The target is the Type I restriction enzyme R protein N-terminal domain-containing protein from Fibrobacter.

Target sequence: MTHDTLFDPIRKKEVPATPEEHVRQVTVRYLLDVVKVPEHLIAVEFPLSSIDVKTADRVDIMVHNFRAGAPLDKPWLLVECKAPGEYTWPVLQQQLNKYLQILTPNYVMLALGDCVRYFELDSVTHRFKKIECLPVFG

Starting binder sequence: NPPIDLEKEQREQEKEFNELIKKDPDFAKFVEMIAEAMKKTGKSYKEVVDEVAEKNIGPELLRKLRRFSRKIVLKYIKKLINQ

Predicted complex (target, then binder):
């Protein structure tokens, strides 16, 4: 932890510089600079209550689909961010299962601090396959 | 059967790393260069990887490397350093 706060360019505010927030902000920069996601399609700490009123869960980062009128529950990307050593695999699995019952993303990214995992939806089987990286947006 | 099975991903990660080392000579050489830099300079894995990223050395190979946890990569690197 090198700073008290980080500036979040999506939410336009200073946020506490926790280890997980560092992972989240590095990931936002990656989406903007490398994946070339338009800023207005990125949501940080997105409340799932916007889709399913029975949950208070928030998604760390969500990228909305670029098509006009795209359903809110079918984003382009779902990202889960964790600081190294600040999660267990069973708990992460439970969180991911909950998200995927509500959302049908084209891609999933797990930004786990010391490694990153990527998955792509097979729309025929509704299962995810491992991929090596996200494609450039668009 | 979950849409993404994290227990399975965990079990398969070291096997996947070892297979990539075998099938991609450029990746294997990239990891060897990191191991050599660690040995020569005394810097940590994180320090060497951060420098590689900053200098934009092999960005595709670095992306491949970051698919794997530090523990798995370091297990392999320790074997290289110890001969």
């Amino acid at each position: 932890m090198t700073h008290d706060t980080l500036f979040d360019p999506i939410r336009k505010k200073e946020v506490p510089a926790t280890p997980e927030e560092h992972v989240r902000q590095v990931t936002v920069r990656y989406l903007l600079d490398v994946v070339k996601v338009p800023e207005h399609l990125i949501a940080v700490e997105f409340p799932l209550s916007s889709i399913d009123v029975k949950t208070a869960d928030r998604v760390d980062i969500m990228v909305h689909n670029f098509r006009a009128g795209a359903p809110l529950d079918k984003p382009w990307l779902l990202v889960e961010c964790k600081a190294p050593g600040e999660y267990t695999w069973p708990v992460l699995q439970q969180q991911l299962n909950k998200y995927l019952q509500i959302l049908t993303p084209n891609y999933v990214m797990l930004a786990l601090g010391d490694c990153v995992r990527y998955f792509e939806l097979d729309s025929v089987t509704h299962r995810f396959k491992k991929i090596e990286c996200l494609p450039v947006f668009g | 059967n979950p849409p993404i099975d994290l227990e399975k991903e965990q079990r398969e990660q070291e096997k996947e790393f070892n297979e990539l080392i075998k099938k991609d000579p450029d990746f294997a050489k990239f990891v060897e260069m990191i191991a050599e830099a660690m040995k020569k300079t005394g810097k940590s894995y994180k320090e060497v990887v951060d420098e590689v990223a900053e200098k934009n050395i092999g960005p595709e190979l670095l992306r491949k490397l970051r698919r794997f946890s530090r523990k798995i990569v370091l297990k392999y690197i320790k074997k290289l350093i110890n001969q």

All structures and outcomes here are computed predictions that have not been tested experimentally.

## Candidate 1: I4V

The I4V variant shows poorer predicted binding than the starting design, the first incumbent. In the binder's N-terminal loop, I4 packs against target residues L96, L100, V108, F119 and F128, and its backbone hydrogen-bonds to Q93. Valine is one carbon smaller and may underfill this hydrophobic patch, although the variant has no reliable pose to confirm this.

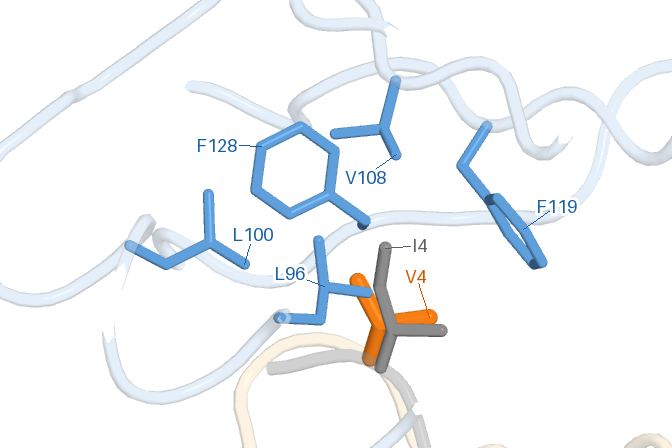
I4V near target L96, L100, V108, F119 and F128, with the old side chain gray, the new one orange and target residues blue. The close-ups each come from a single predicted structure, whose polar contacts are dashed; the text goes by what most predictions agree on, which may be fewer bonds.

## Candidate 2: L6Y, E7R, R66F

Given L6Y, E7R and R66F, the variant is expected to fall far short of the incumbent in binding. In binder helix 1, L6 packs against target W89, L92, Q93 and L96, while E7 only grazes Q93. Binder R66, in helix 4, makes a backbone hydrogen bond with target V116. The variant cannot be placed with confidence. Tyrosine may crowd the leucine site, but the mutations are not tested separately here.

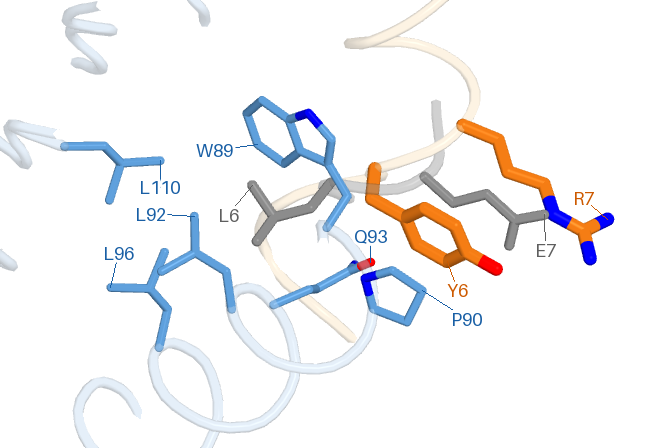
L6Y and E7R near target W89, P90, L92, Q93, L96 and L110.

## Candidate 3: P3E

For the P3E variant, the modelled interface binds about as well as before, and the incumbent stays. Binder P3 packs on target L100 and F128 and forms a backbone hydrogen bond with F128; glutamate only brushes these residues. New contacts may compensate: binder N1 hydrogen-bonds to the backbone of target L100 and Q101, and binder P2 exchanges target Q93 for L121.

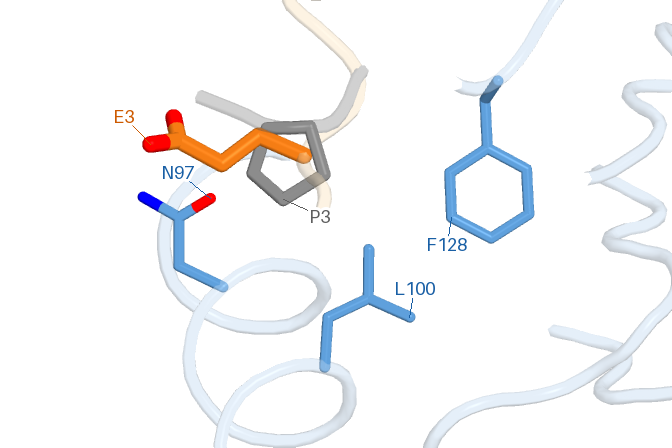
P3E near target N97, L100 and F128.

## Candidate 4: L6W, Q10W, R67W

If the binder is given L6W, Q10W and R67W, it is predicted to bind much worse. In the incumbent, L6 and Q10 both pack on target W89, and R67, in helix 4, forms a salt bridge with target E132. No dependable pose emerges. Added bulk beside W89 and removal of the positive charge are both plausible causes.

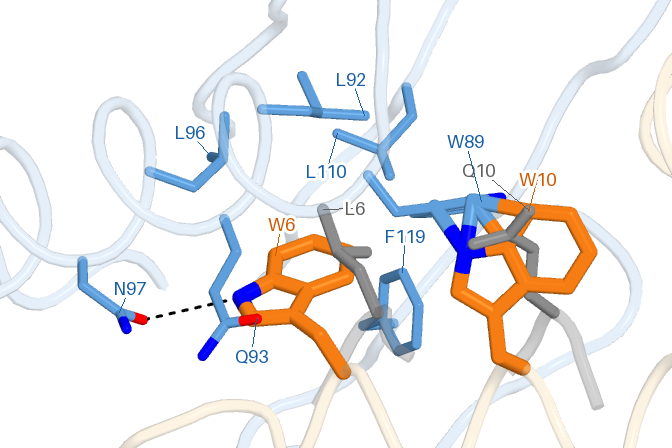
L6W and Q10W near target W89, L92, Q93, L96, N97, L110 and F119.

## Candidate 5: E7F

The E7F variant shows poorer predicted binding. Binder E7 makes only marginal contact with target Q93, and the phenylalanine variant has no trustworthy pose. So little contact does not explain the decline.

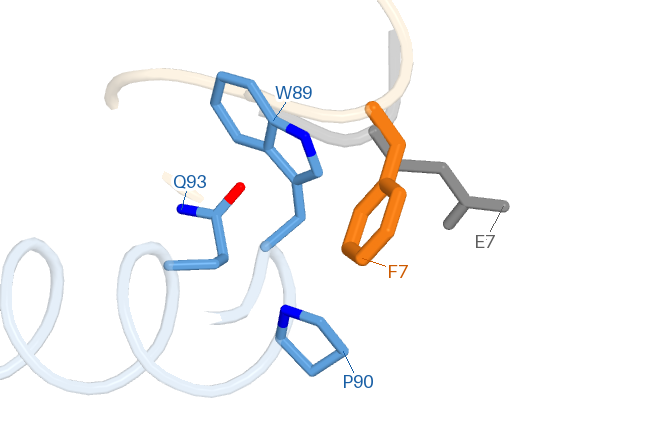
E7F near target W89, P90 and Q93.

## Candidate 6: R63S

Given R63S, the variant is expected to fall short of the incumbent in binding. Neither side chain at this helix 4 position contacts the target consistently. However, binder E9 and E12 lose their salt bridges with target K130, and binder E16 stops packing on it. The effect appears indirect, perhaps because serine supports the helix less well than arginine.

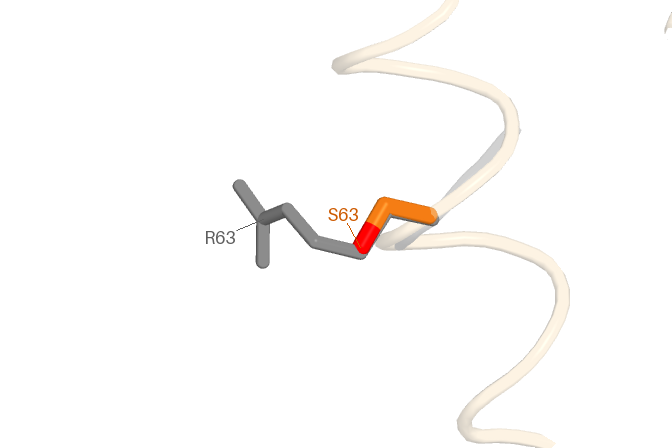
R63S, with the old binder laid onto the new pose and no target residue close enough to be drawn.

## Candidate 7: N1G, Q10H, R70F

For the variant with N1G, Q10H and R70F, the modelled interface binds better, and it becomes the incumbent with all three mutations. Binder N1 has no stable contact, whereas G1 lightly touches target R127. H10 retains the packing of Q10 on target W89 and adds a hydrogen bond to it, consistent with a ring that is both flat and polar. In helix 5, F70 keeps the backbone hydrogen bond to target D114 and also packs against it. Any of these changes could contribute.

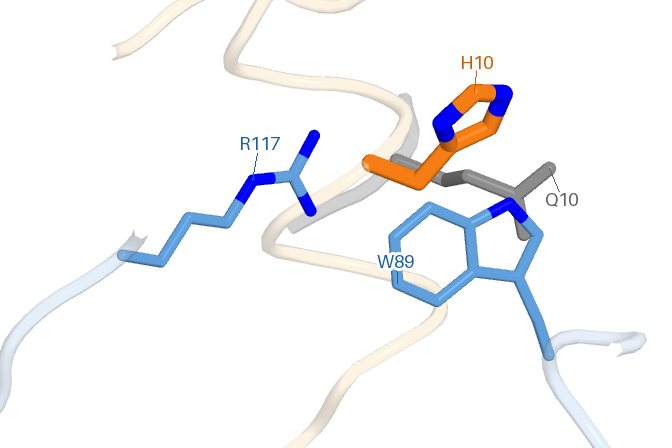
Q10H near target W89 and R117.

## Candidate 8: E7N

If the binder is given E7N, it is predicted to bind worse than the new incumbent. Asparagine grazes target Q93 just as glutamate does, so the contacts offer no explanation. Since phenylalanine is also unfavorable here, the charge or helix-forming tendency of glutamate may matter.

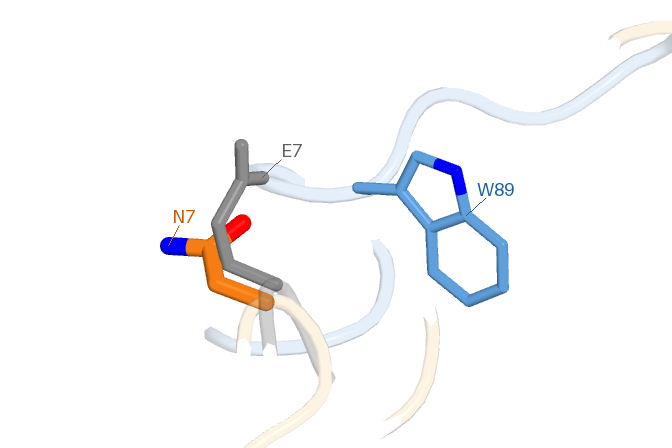
E7N near target W89.

## Candidate 9: E9W

The E9W variant shows much poorer predicted binding. From helix 1, binder E9 packs on target F119 and K130 and forms a salt bridge with K130. Tryptophan cannot pair with the lysine's charge and may be too large for the site. The pose becomes uncertain, leaving both explanations open.

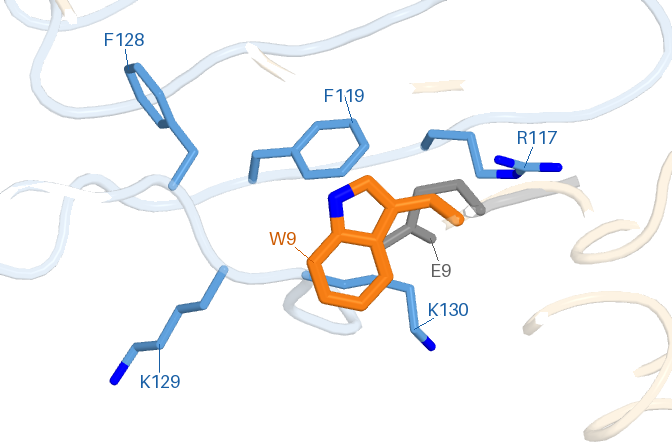
E9W near target R117, F119, F128, K129 and K130.

## Candidate 10: L6F, E9S, E12D

Given L6F, E9S and E12D, the variant is expected to fall far short of the incumbent in binding. These helix 1 mutations enlarge the side chain facing target W89 and L96, and remove or shorten acidic side chains that pair with target K130. No reliable pose results. As with E9W, the charge at position 9 is gone, but its share of the decline is unresolved.

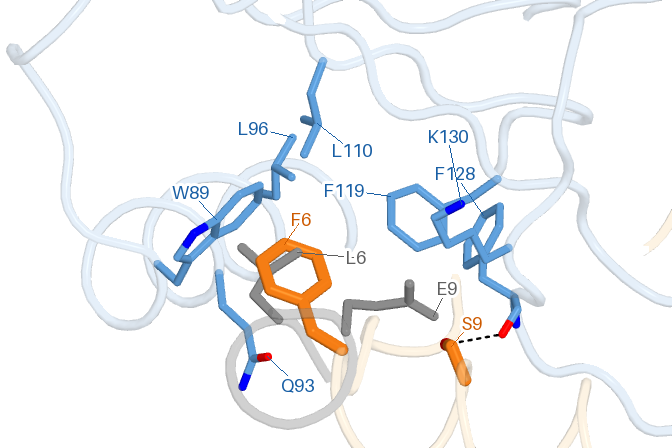
L6F and E9S near target W89, Q93, L96, L110, F119, F128 and K130.

## Candidate 11: E12D

For the E12D variant, the modelled interface binds essentially no differently, and the incumbent stays. The shorter aspartate loses the salt bridge to target K130 and makes no other lasting contact. That bridge therefore seems dispensable, which points to L6F, E9S or the combination as the problem in candidate 10.

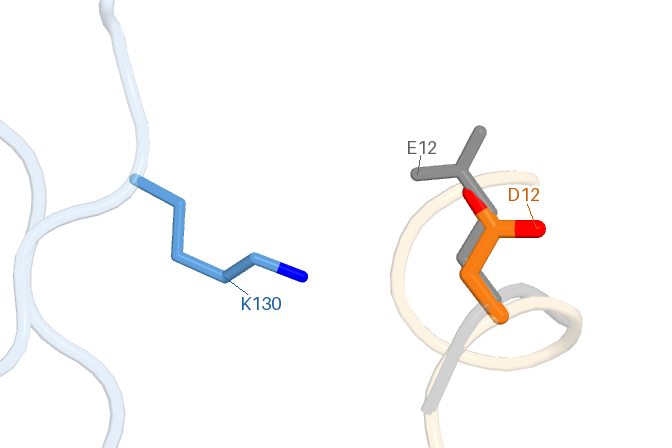
E12D near target K130.

## Candidate 12: I4L, L6Y, E16K

If the binder is given I4L, L6Y and E16K, it is expected to bind much worse. I4L and L6Y reshape the binder side chains that flank target L96. E16K, in helix 1, replaces a salt-bridge partner of target K130 with a like charge. Poor fit and repulsion could each contribute, but the pose is too uncertain to distinguish them.

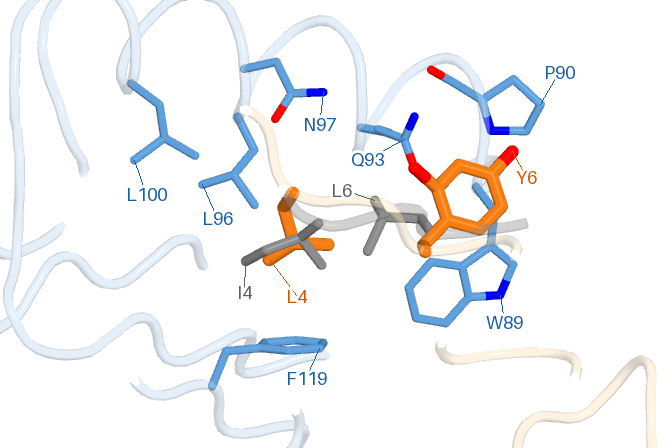
I4L and L6Y near target W89, P90, Q93, L96, N97, L100 and F119.

## Candidate 13: K71G

The K71G variant shows much better predicted binding and becomes the incumbent. Binder K71, in helix 5, has no persistent target contact, and glycine only skims target Y87 and T88. The pose shifts, however: binder L6 gains packing on target L110 and F119, and binder E9 on target W89.

The hydrogen bond from binder H10 to W89 disappears, as do the salt bridges from binder E16 to target K130 and from binder R67 to target E132. Removing the lysine side chain, or freeing the backbone, may let the binder settle into a fit whose hydrophobic packing outweighs these losses.

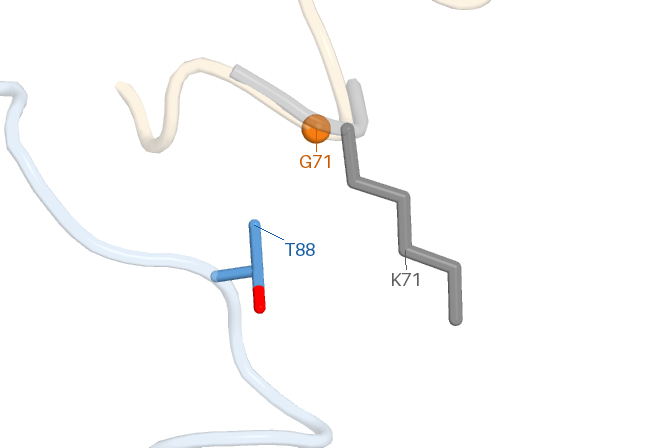
K71G near target T88, with the old binder laid onto the new pose.

## Candidate 14: L6F, Q13E, S69W

Given L6F, Q13E and S69W, the variant is expected to fall far short of the incumbent in binding. Binder L6 is now surrounded by target W89, L92, Q93, L96, L110 and F119. In helix 1, Q13 hydrogen-bonds to target Y87 and W89, and binder loop residue S69 packs on Y87. The variant lacks a credible pose. The aromatic rings may not fit, and glutamate lacks the hydrogen-bond donor of glutamine, but no single cause is established.

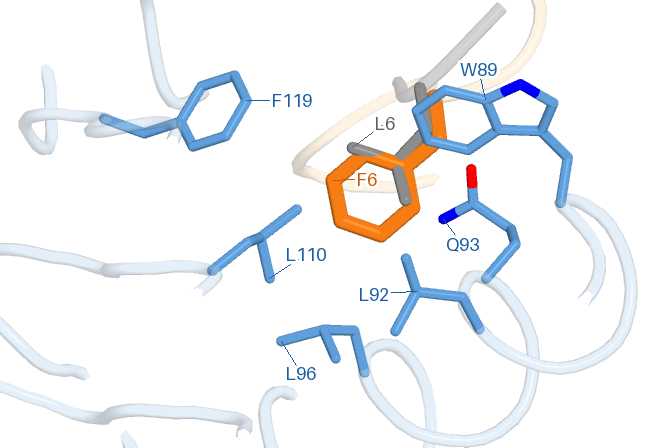
L6F near target W89, L92, Q93, L96, L110 and F119.

## Candidate 15: L6M

For the L6M variant, the modelled interface binds about equally well, and the incumbent stays. Methionine reproduces the leucine's packing and its backbone hydrogen bond to target Q93, probably because it is flexible, nonpolar and similar in size. Binder E9 loses packing on target R117, and binder F70 loses a backbone hydrogen bond with target G85, at little apparent cost.

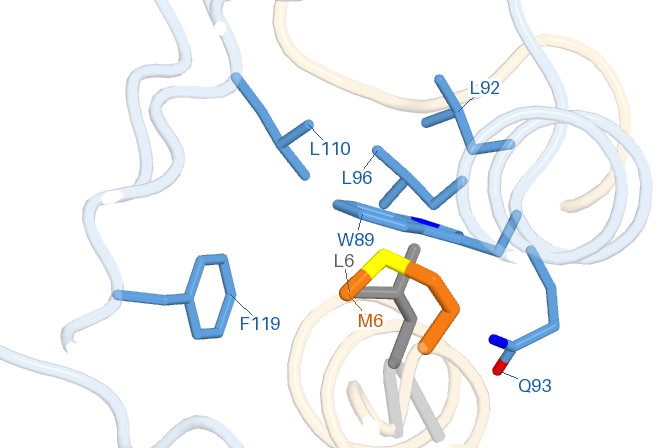
L6M near target W89, L92, Q93, L96, L110 and F119.

## Candidate 16: I4L, L6Q, R63L

If the binder is given I4L, L6Q and R63L, it is predicted to bind much worse. I4L moves the branch point of a closely packed side chain, L6Q puts a polar amide in a largely hydrophobic site, and R63L replaces a residue that only grazes target D114. Burying the amide could be costly, although no firm pose is obtained and the effects cannot be separated.

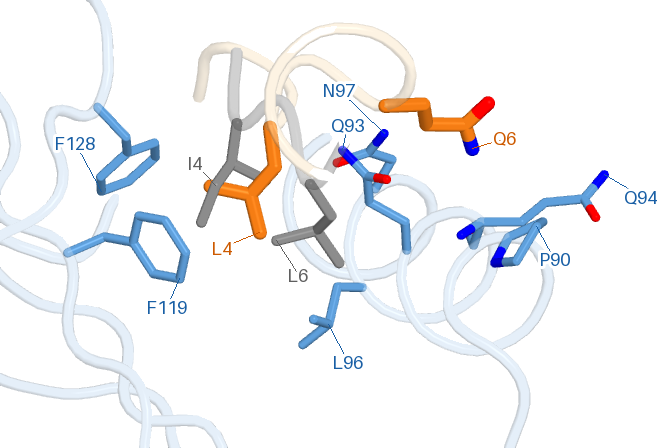
I4L and L6Q near target P90, Q93, Q94, L96, N97, F119 and F128.

## Final design

Candidate 13 is the best overall and carries N1G, Q10H, R70F and K71G. Its interface is modelled with confidence, and its predicted binding is far better than that of the starting design.

Final binder sequence: GPPIDLEKEHREQEKEFNELIKKDPDFAKFVEMIAEAMKKTGKSYKEVVDEVAEKNIGPELLRKLRRFSFGIVLKYIKKLINQ

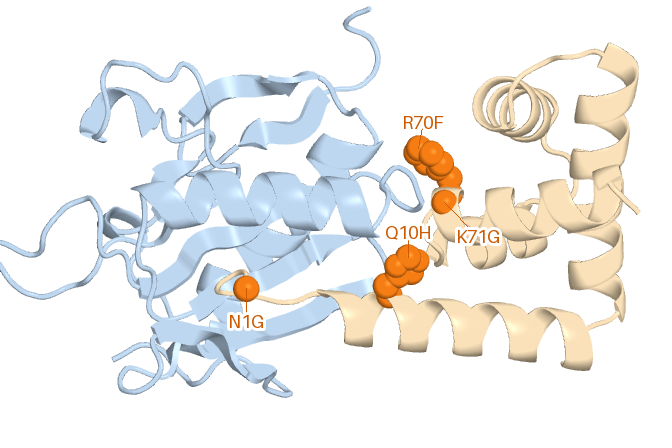
The final complex, with the target pale blue, the binder pale orange and side chains that differ from the start as orange spheres.

## What the predictions favor

The predictions favor medium-sized nonpolar side chains at binder positions 4 and 6, covering the target surface around W89, L96, L100, L110 and F119. Isoleucine is preferred to valine at position 4, and leucine or methionine suits position 6. Every candidate with an aromatic residue or glutamine at position 6 is predicted to fare much worse, though each carries other mutations too.

At binder position 9 the predictions favor glutamate, which pairs with target R117 and K130 in the final design; the charge pair made by binder E12 appears optional. Binder H10 and Q13 lie against target W89, and binder K46 pairs with target E86. Binder R66 and F70 make backbone hydrogen bonds to the target loop at G85 and Y87, in a pose that follows the introduction of glycine at position 71.

Changes to avoid include tryptophan at binder position 9 and several simultaneous bulky substitutions in the interface. Binder E7 and R63 are also best retained: despite little direct contact, the replacements tested at each weaken predicted binding.